Fitting a nanobody to a helix and strand surface of DUF6894

The site on the DUF6894 domain-containing protein from Bradyrhizobium posed a problem of mixed chemistry. Nonpolar helix and strand side chains lay beside acidic loops and arginines, so a binder had to cover greasy surface while satisfying nearby polar groups. All structures and binding effects described here were computed, not measured at the bench.

The target sequence: MRFFFNVQDRLRIEDEVGREFSLASEAVAFAKHLAADIRCLETAVRPTLAIEVVAETAERIHREPVFA

The starting nanobody, numbered sequentially along its chain: QVQLVESGGGLVQAGGSLRLSCAASESISSFFAMGWFRQAPGPEREFVATILIGHDIPYYRNSVKGRFTISRDNAKNTVYLQMNNMKPEDTAVYYCAANSRTTRRYFFDPDYWGQGTQVTVSS

Computed backbone of the complex, before any changes:
Amino acid sequence: MRFFFNVQDRLRIEDEVGREFSLASEAVAFAKHLAADIRCLETAVRPTLAIEVVAETAERIHREPVFA
Amino acid sequence: QVQLVESGGGLVQAGGSLRLSCAASESISSFFAMGWFRQAPGPEREFVATILIGHDIPYYRNSVKGRFTISRDNAKNTVYLQMNNMKPEDTAVYYCAANSRTTRRYFFDPDYWGQGTQVTVSS
């Protein structure tokens, strides 16, 4: 199944390509790794920044905050 | 230290296509993100497209979706912007931009900038 990794902050920026995973849990794990990589940036904290995981069916699977 | 050199700008008729190139002075695999911003007459430089290098995820400004495609060639240390079905409102100076993995910034707030290349779309 194809999952999309949208960037949410003040605006929503859509992933138009997506990536194939067998399980939704694999897509969530990918989003957590992506969020961790972004969080390692030392600039200002962005408390509304998140990665939104959306299935190709348009179902919103998960929202991973980049900052705790 | 890091140099980004844009090429491929110029004059194109509305509906036409143009391909921008950005060559980096070092391996693009060392960047977190690379992409394109543009500045038309007016106060602000606007986001156009970026690609997260390690994750291979492209992001686009809504007004260019379906018309512009960002891509890369790691062997040439180059990122491309293919611009199709161009409109007069696409007229701007286009800047290549990059985020270093070692100089930490938010990826929509780049560390490095090219000098810019003029793109003009005639009606």

In the starting model, the binder's CDR2 reached from the target's strands to its helix, CDR1 and CDR3 added packing, and framework K65 formed salt bridges with target E14 and E16. Each mutant was made from the current lead, initially this design, and compared with it. Edits always refer to the binder.

F32P, I57V and R105V: predicted binding deteriorated sharply. In the binder, F32 of CDR1 had rested on target I38, I57 of CDR2 on target D15 and F30, and R105 of CDR3 had grazed target L41. The mutant could not be placed reliably. Shorter side chains may have uncovered nonpolar surface, and proline may have strained CDR1.

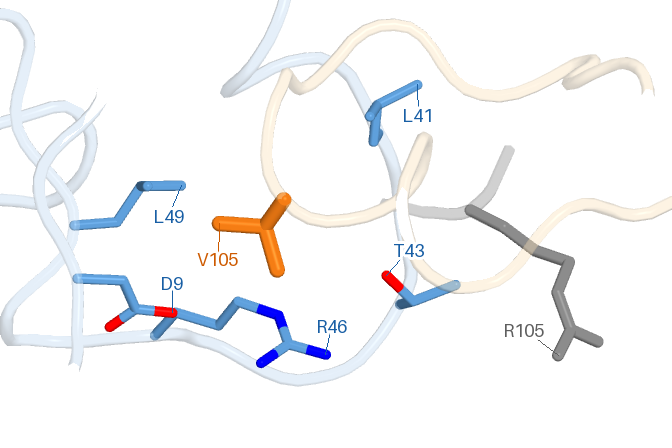
R105V overlaid on the earlier pose near target L41, T43 and R46, with the old side chain gray, the new one orange and target residues blue. Here and below, any dashes link polar atoms that lie close in one sampled model; the text goes by what most predictions agree on, which may be fewer bonds.

The H55G, R104T and F107M mutant looked like a long step backward in the model. Binder H55 in CDR2 had lain against target F30 and L34 and hydrogen-bonded to D37, while F107 in CDR3 had covered target V7 and I38. Binder R104 had made only glancing contact. No dependable complex emerged, plausibly because both rings were gone.

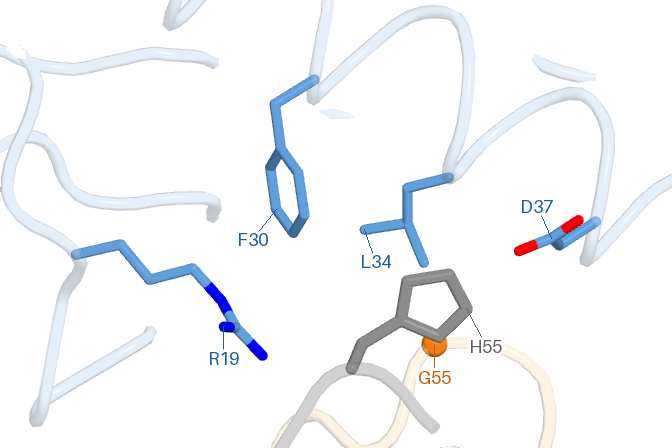
H55G beside target R19, F30, L34 and D37.

According to the structural model, R104M, R105T and Y106E decreased binding. These CDR3 edits removed the lightly engaged arginines and replaced a tyrosine that had leaned on target R46 and L49. Glutamate might have paired with R46, but the pose was too uncertain to tell. The loop had also become more negative beside target E42, a possible source of repulsion.

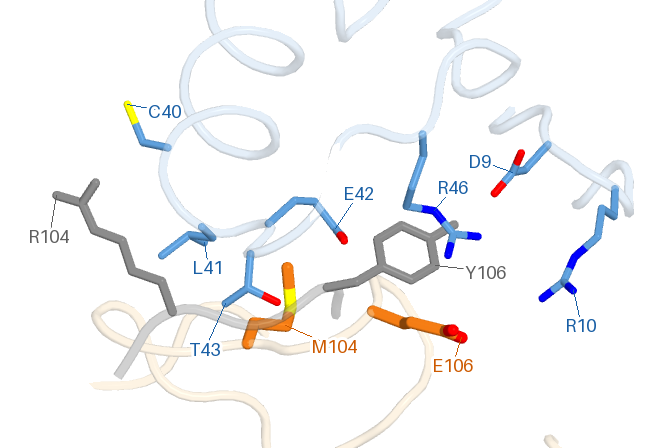
R104M and Y106E near target L41, E42, T43 and R46.

Predicted binding under R104Q, R105D and Y106R was severely impaired. The same stretch lost its tyrosine packing, and the geometry again remained unresolved. Arginine at binder position 106 could have faced the like charge of target R46, although its effect could not be separated from that of the other edits.

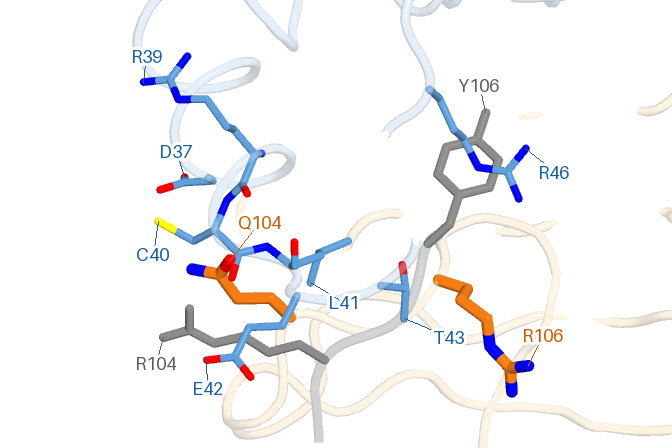
Y106R and R104Q overlaid on the earlier pose near target L41, E42 and R46.

P58N, Y59A and R105Q: computed binding fell below that of the current lead. In CDR2, P58 had touched target V17, and Y59 had spanned target V7, I13, E14 and D15 while hydrogen-bonding to the backbone of F5. Binder R105 had been peripheral. No trustworthy pose was found, perhaps because alanine offered neither tyrosine's broad face nor its hydroxyl.

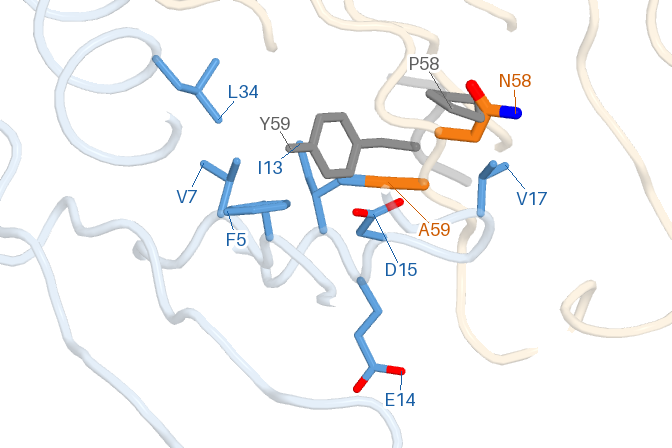
Y59A and P58N beside target F5, V7, I13 and V17.

The I57V, P58G and Y59E mutant looked like a major setback in the prediction, and its placement was uncertain. The edits pared down the CDR2 segment that had covered target F30, V17 and V7. Glycine probably loosened it, and glutamate would have brought negative charge toward target E14 and D15.

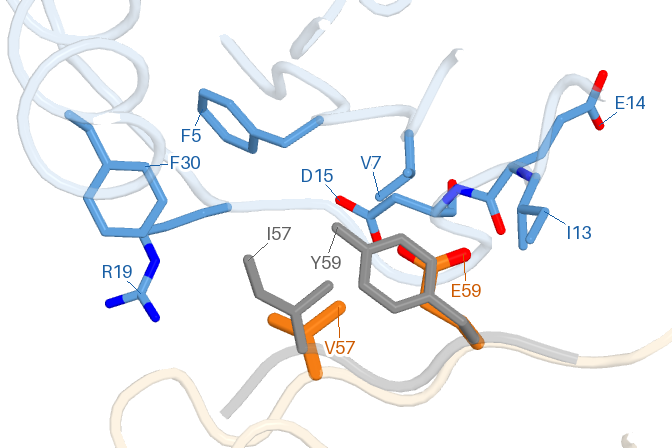
Y59E and I57V overlaid on the earlier pose near target V7, E14, D15 and F30.

According to the model, H55Y, P58I and R101K increased binding, and this mutant became the current lead. Binder Y55 kept the packing on target F30 and L34 and the hydrogen bond to D37, and reached the backbone of H33. Binder I58 still touched target V17 and added a backbone hydrogen bond with E16, probably because isoleucine has the amide hydrogen that proline lacks. Binder I57 gained contact with target F5, while K101 in CDR3 merely brushed target L41.

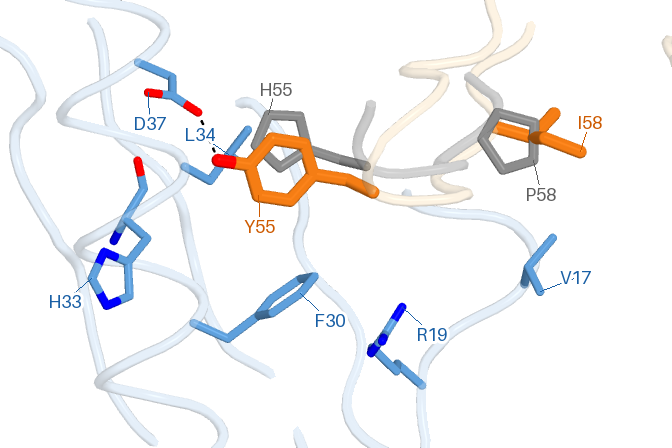
H55Y and P58I among target V17, F30, H33, L34 and D37.

Predicted binding under N99H, Y106S and D109Q was improved, and these CDR3 edits were carried forward. Binder H99 settled against target L41, where asparagine had made no lasting contact. Binder S106 traded tyrosine's packing on target E42, R46 and L49 for a hydrogen bond to R46, and position 109 remained unengaged. Elsewhere, binder L52 met target L34, Y55 packed against target H33, and R104 hydrogen-bonded to the target's E42 backbone. The smaller serine may have let the loop sit closer.

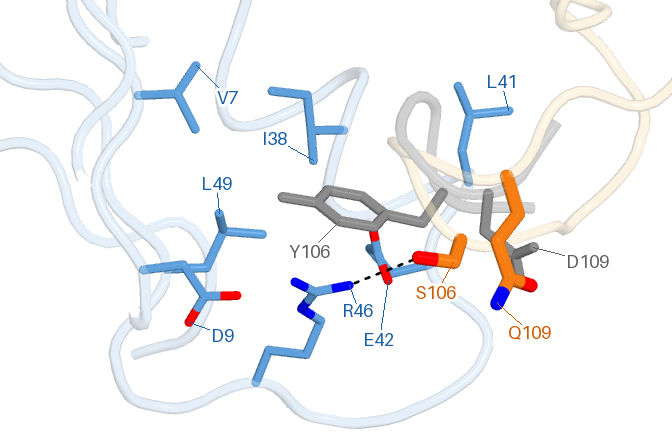
Y106S and D109Q with target L41, E42, R46 and L49.

F32L, L52D and F108Y: modelled binding dropped steeply, with no credible pose. Binder F32 had covered target L34 and L41, L52 in CDR2 had also rested on L34, and F108 in CDR3 on target I13. Aspartate seemed the likeliest liability, since burying a carboxylate against leucine costs it water without supplying a partner.

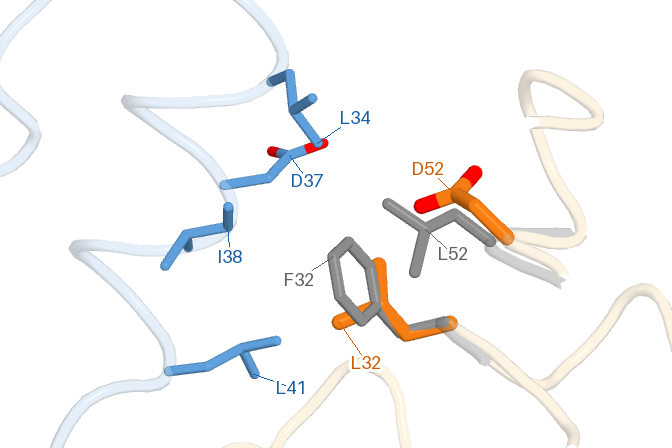
F32L and L52D overlaid on the earlier pose near target L34, D37, I38 and L41.

The Y55H, H99F and F107Y mutant looked far weaker in the model and had no settled orientation. The reversion gave up the tyrosine that reached target H33, but histidine had served in the starting design, so it seemed an incomplete explanation. Phenylalanine at binder 99 may have crowded target L41, or the new hydroxyl at 107 may have suited target V7 and I38 poorly.

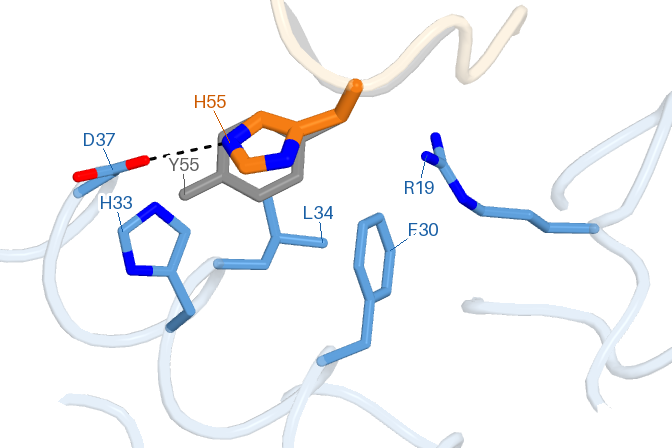
Y55H beside target F30, H33, L34 and D37.

According to the model, I57L, R104G and S106R decreased binding. Binder L57 kept target F5 and F30 but lost D15, and neighboring I58 lost its backbone bond with target E16. Glycine gave up arginine's hydrogen bonds to the target backbone at C40 and E42. Binder R106 replaced a hydrogen bond to target R46 with a close, presumably repulsive, pairing of positive charges.

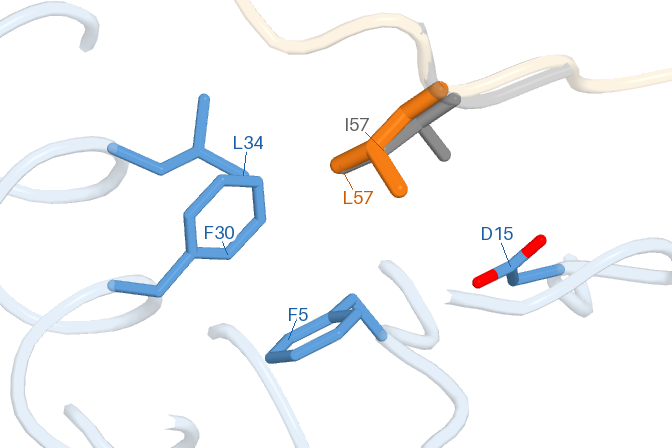
I57L among target F5, D15, F30 and L34.

Computed binding under T103I, F108G and D111N was improved, making this the current lead. Within CDR3, position 103 still only skimmed target L41, position 111 made no lasting contact, and glycine surrendered the packing on target I13. The gains arose elsewhere: binder F32 met target I38, R104 packed on target L41, and the F107 backbone hydrogen-bonded to target R46. Glycine may have let the loop relax, but no edit was tested alone.

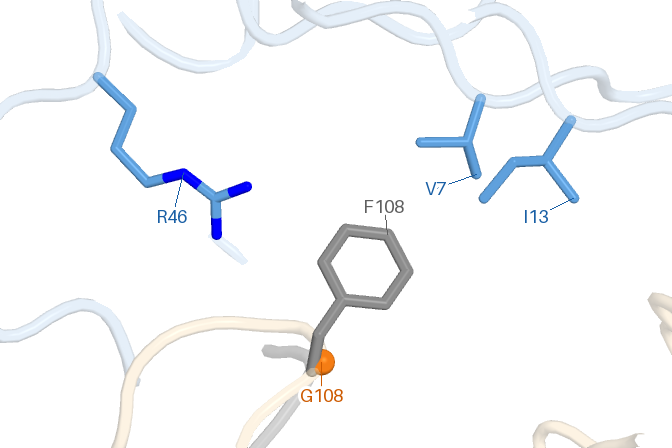
F108G near target V7, I13 and R46.

D56K, I57L and R104W: predicted binding deteriorated greatly. Lysine in CDR2 only grazed target V17 and R19, and binder L57 kept target F5 but lost D15 and F30. Tryptophan still packed on target L41 but lacked arginine's bond to the E42 backbone. Binder R105 also lost its backbone bond with L41, and S106 its bonds to target E42 and R46, suggesting that bulk could not replace this polar network.

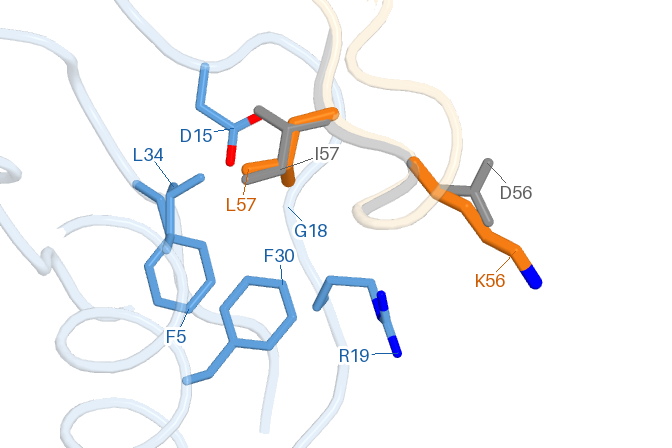
I57L and D56K near target F5, D15, R19 and F30.

The Y55Q, R104N and S106N mutant looked like a large step backward computationally, and no reliable complex was obtained. All the new amides could form hydrogen bonds in principle. However, glutamine lacked the ring that had covered the target helix, and the asparagines probably had the wrong reach for target E42 and R46.

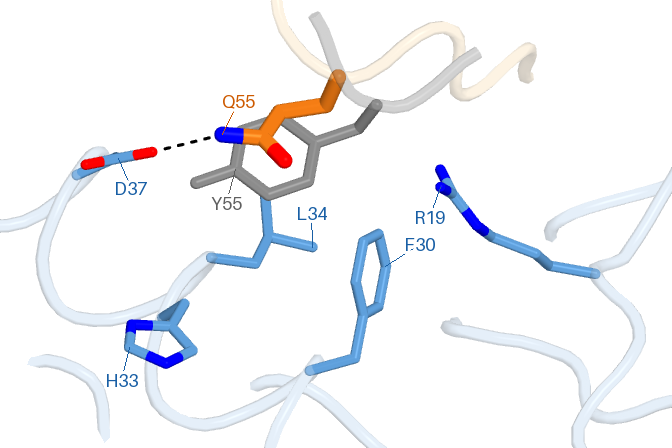
Y55Q beside target F30, H33, L34 and D37.

According to the model, Y55V, Y59T and K101F decreased binding drastically, leaving the pose undetermined. Short, branched side chains replaced the CDR2 tyrosines that had combined packing with hydrogen bonds to target D37 and the H33 and F5 backbones. Phenylalanine at binder 101, which had only brushed target L41, evidently did not compensate.

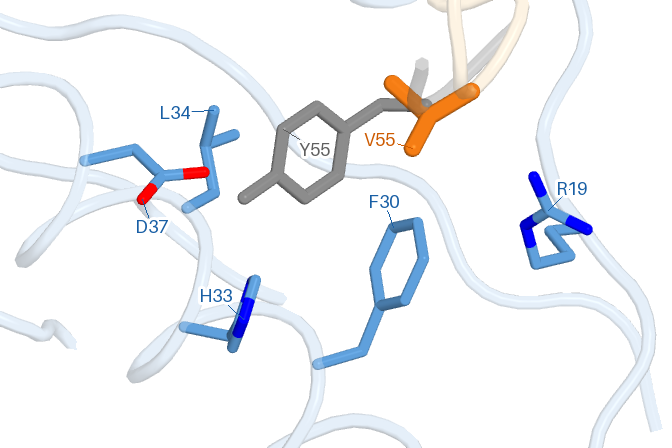
Y55V overlaid on the earlier pose near target F30, H33, L34 and D37.

Predicted binding under S100P, R104K and S106G was impaired. CDR3 position 100 remained marginal. Lysine packed on target C40 and L41 but lost the bond to the E42 backbone, so positive charge alone seemed insufficient. Glycine made a backbone bond with L41 in place of serine's bonds to target E42 and R46. Binder F32 also lost target I38, and L52 lost target L34.

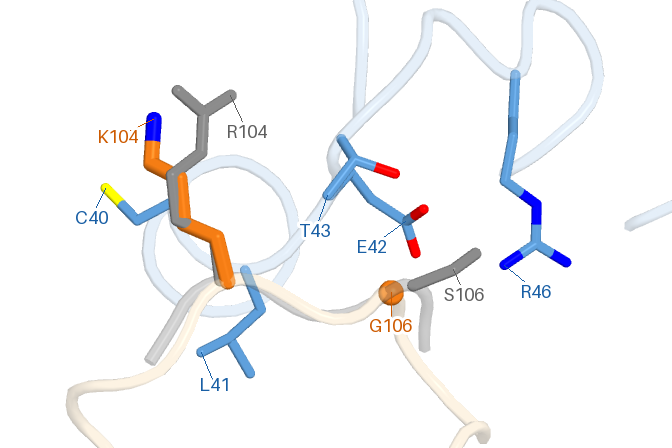
R104K and S106G beside target C40, L41, E42 and R46.

The best design overall, predicted to bind far better than the start and with a confidently modelled interface, carried H55Y, P58I, N99H, R101K, T103I, Y106S, F108G, D109Q and D111N.

Its sequence: QVQLVESGGGLVQAGGSLRLSCAASESISSFFAMGWFRQAPGPEREFVATILIGYDIIYYRNSVKGRFTISRDNAKNTVYLQMNNMKPEDTAVYYCAAHSKTIRRSFGQPNYWGQGTQVTVSS

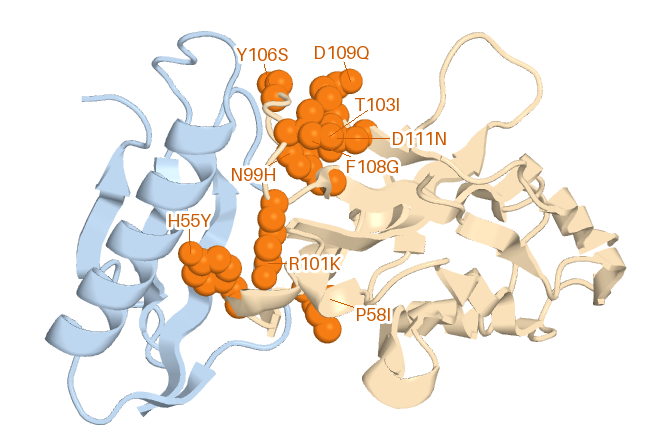
The final complex, with the target pale blue, the binder pale orange and side chains that differ from the start as orange spheres.

Because edits always came in groups, preferences at single positions remained inferences. In CDR2, the predictions favored tyrosines at binder 55 and 59, packing and hydrogen-bonding against the target's helix and strands respectively. They favored isoleucine at 57, against target F5 and F30, and at 58, with a backbone free to pair with target E16. Binder F32, L52, H99 and F107 covered the nonpolar patch of target V7, L34, I38 and L41, while K65 complemented target E14 and E16.

Around target L41, E42 and R46, the predictions favored well-placed hydrogen bonds over bulk: arginine at binder 104, a small hydroxyl at 106, and backbone bonds from 105 and 107, with no ring needed at 108. They argued against shrinking the CDR2 tyrosines, putting leucine at 57, replacing R104, placing acids against target L34 or its acidic loop, and pointing a positive charge at target R46.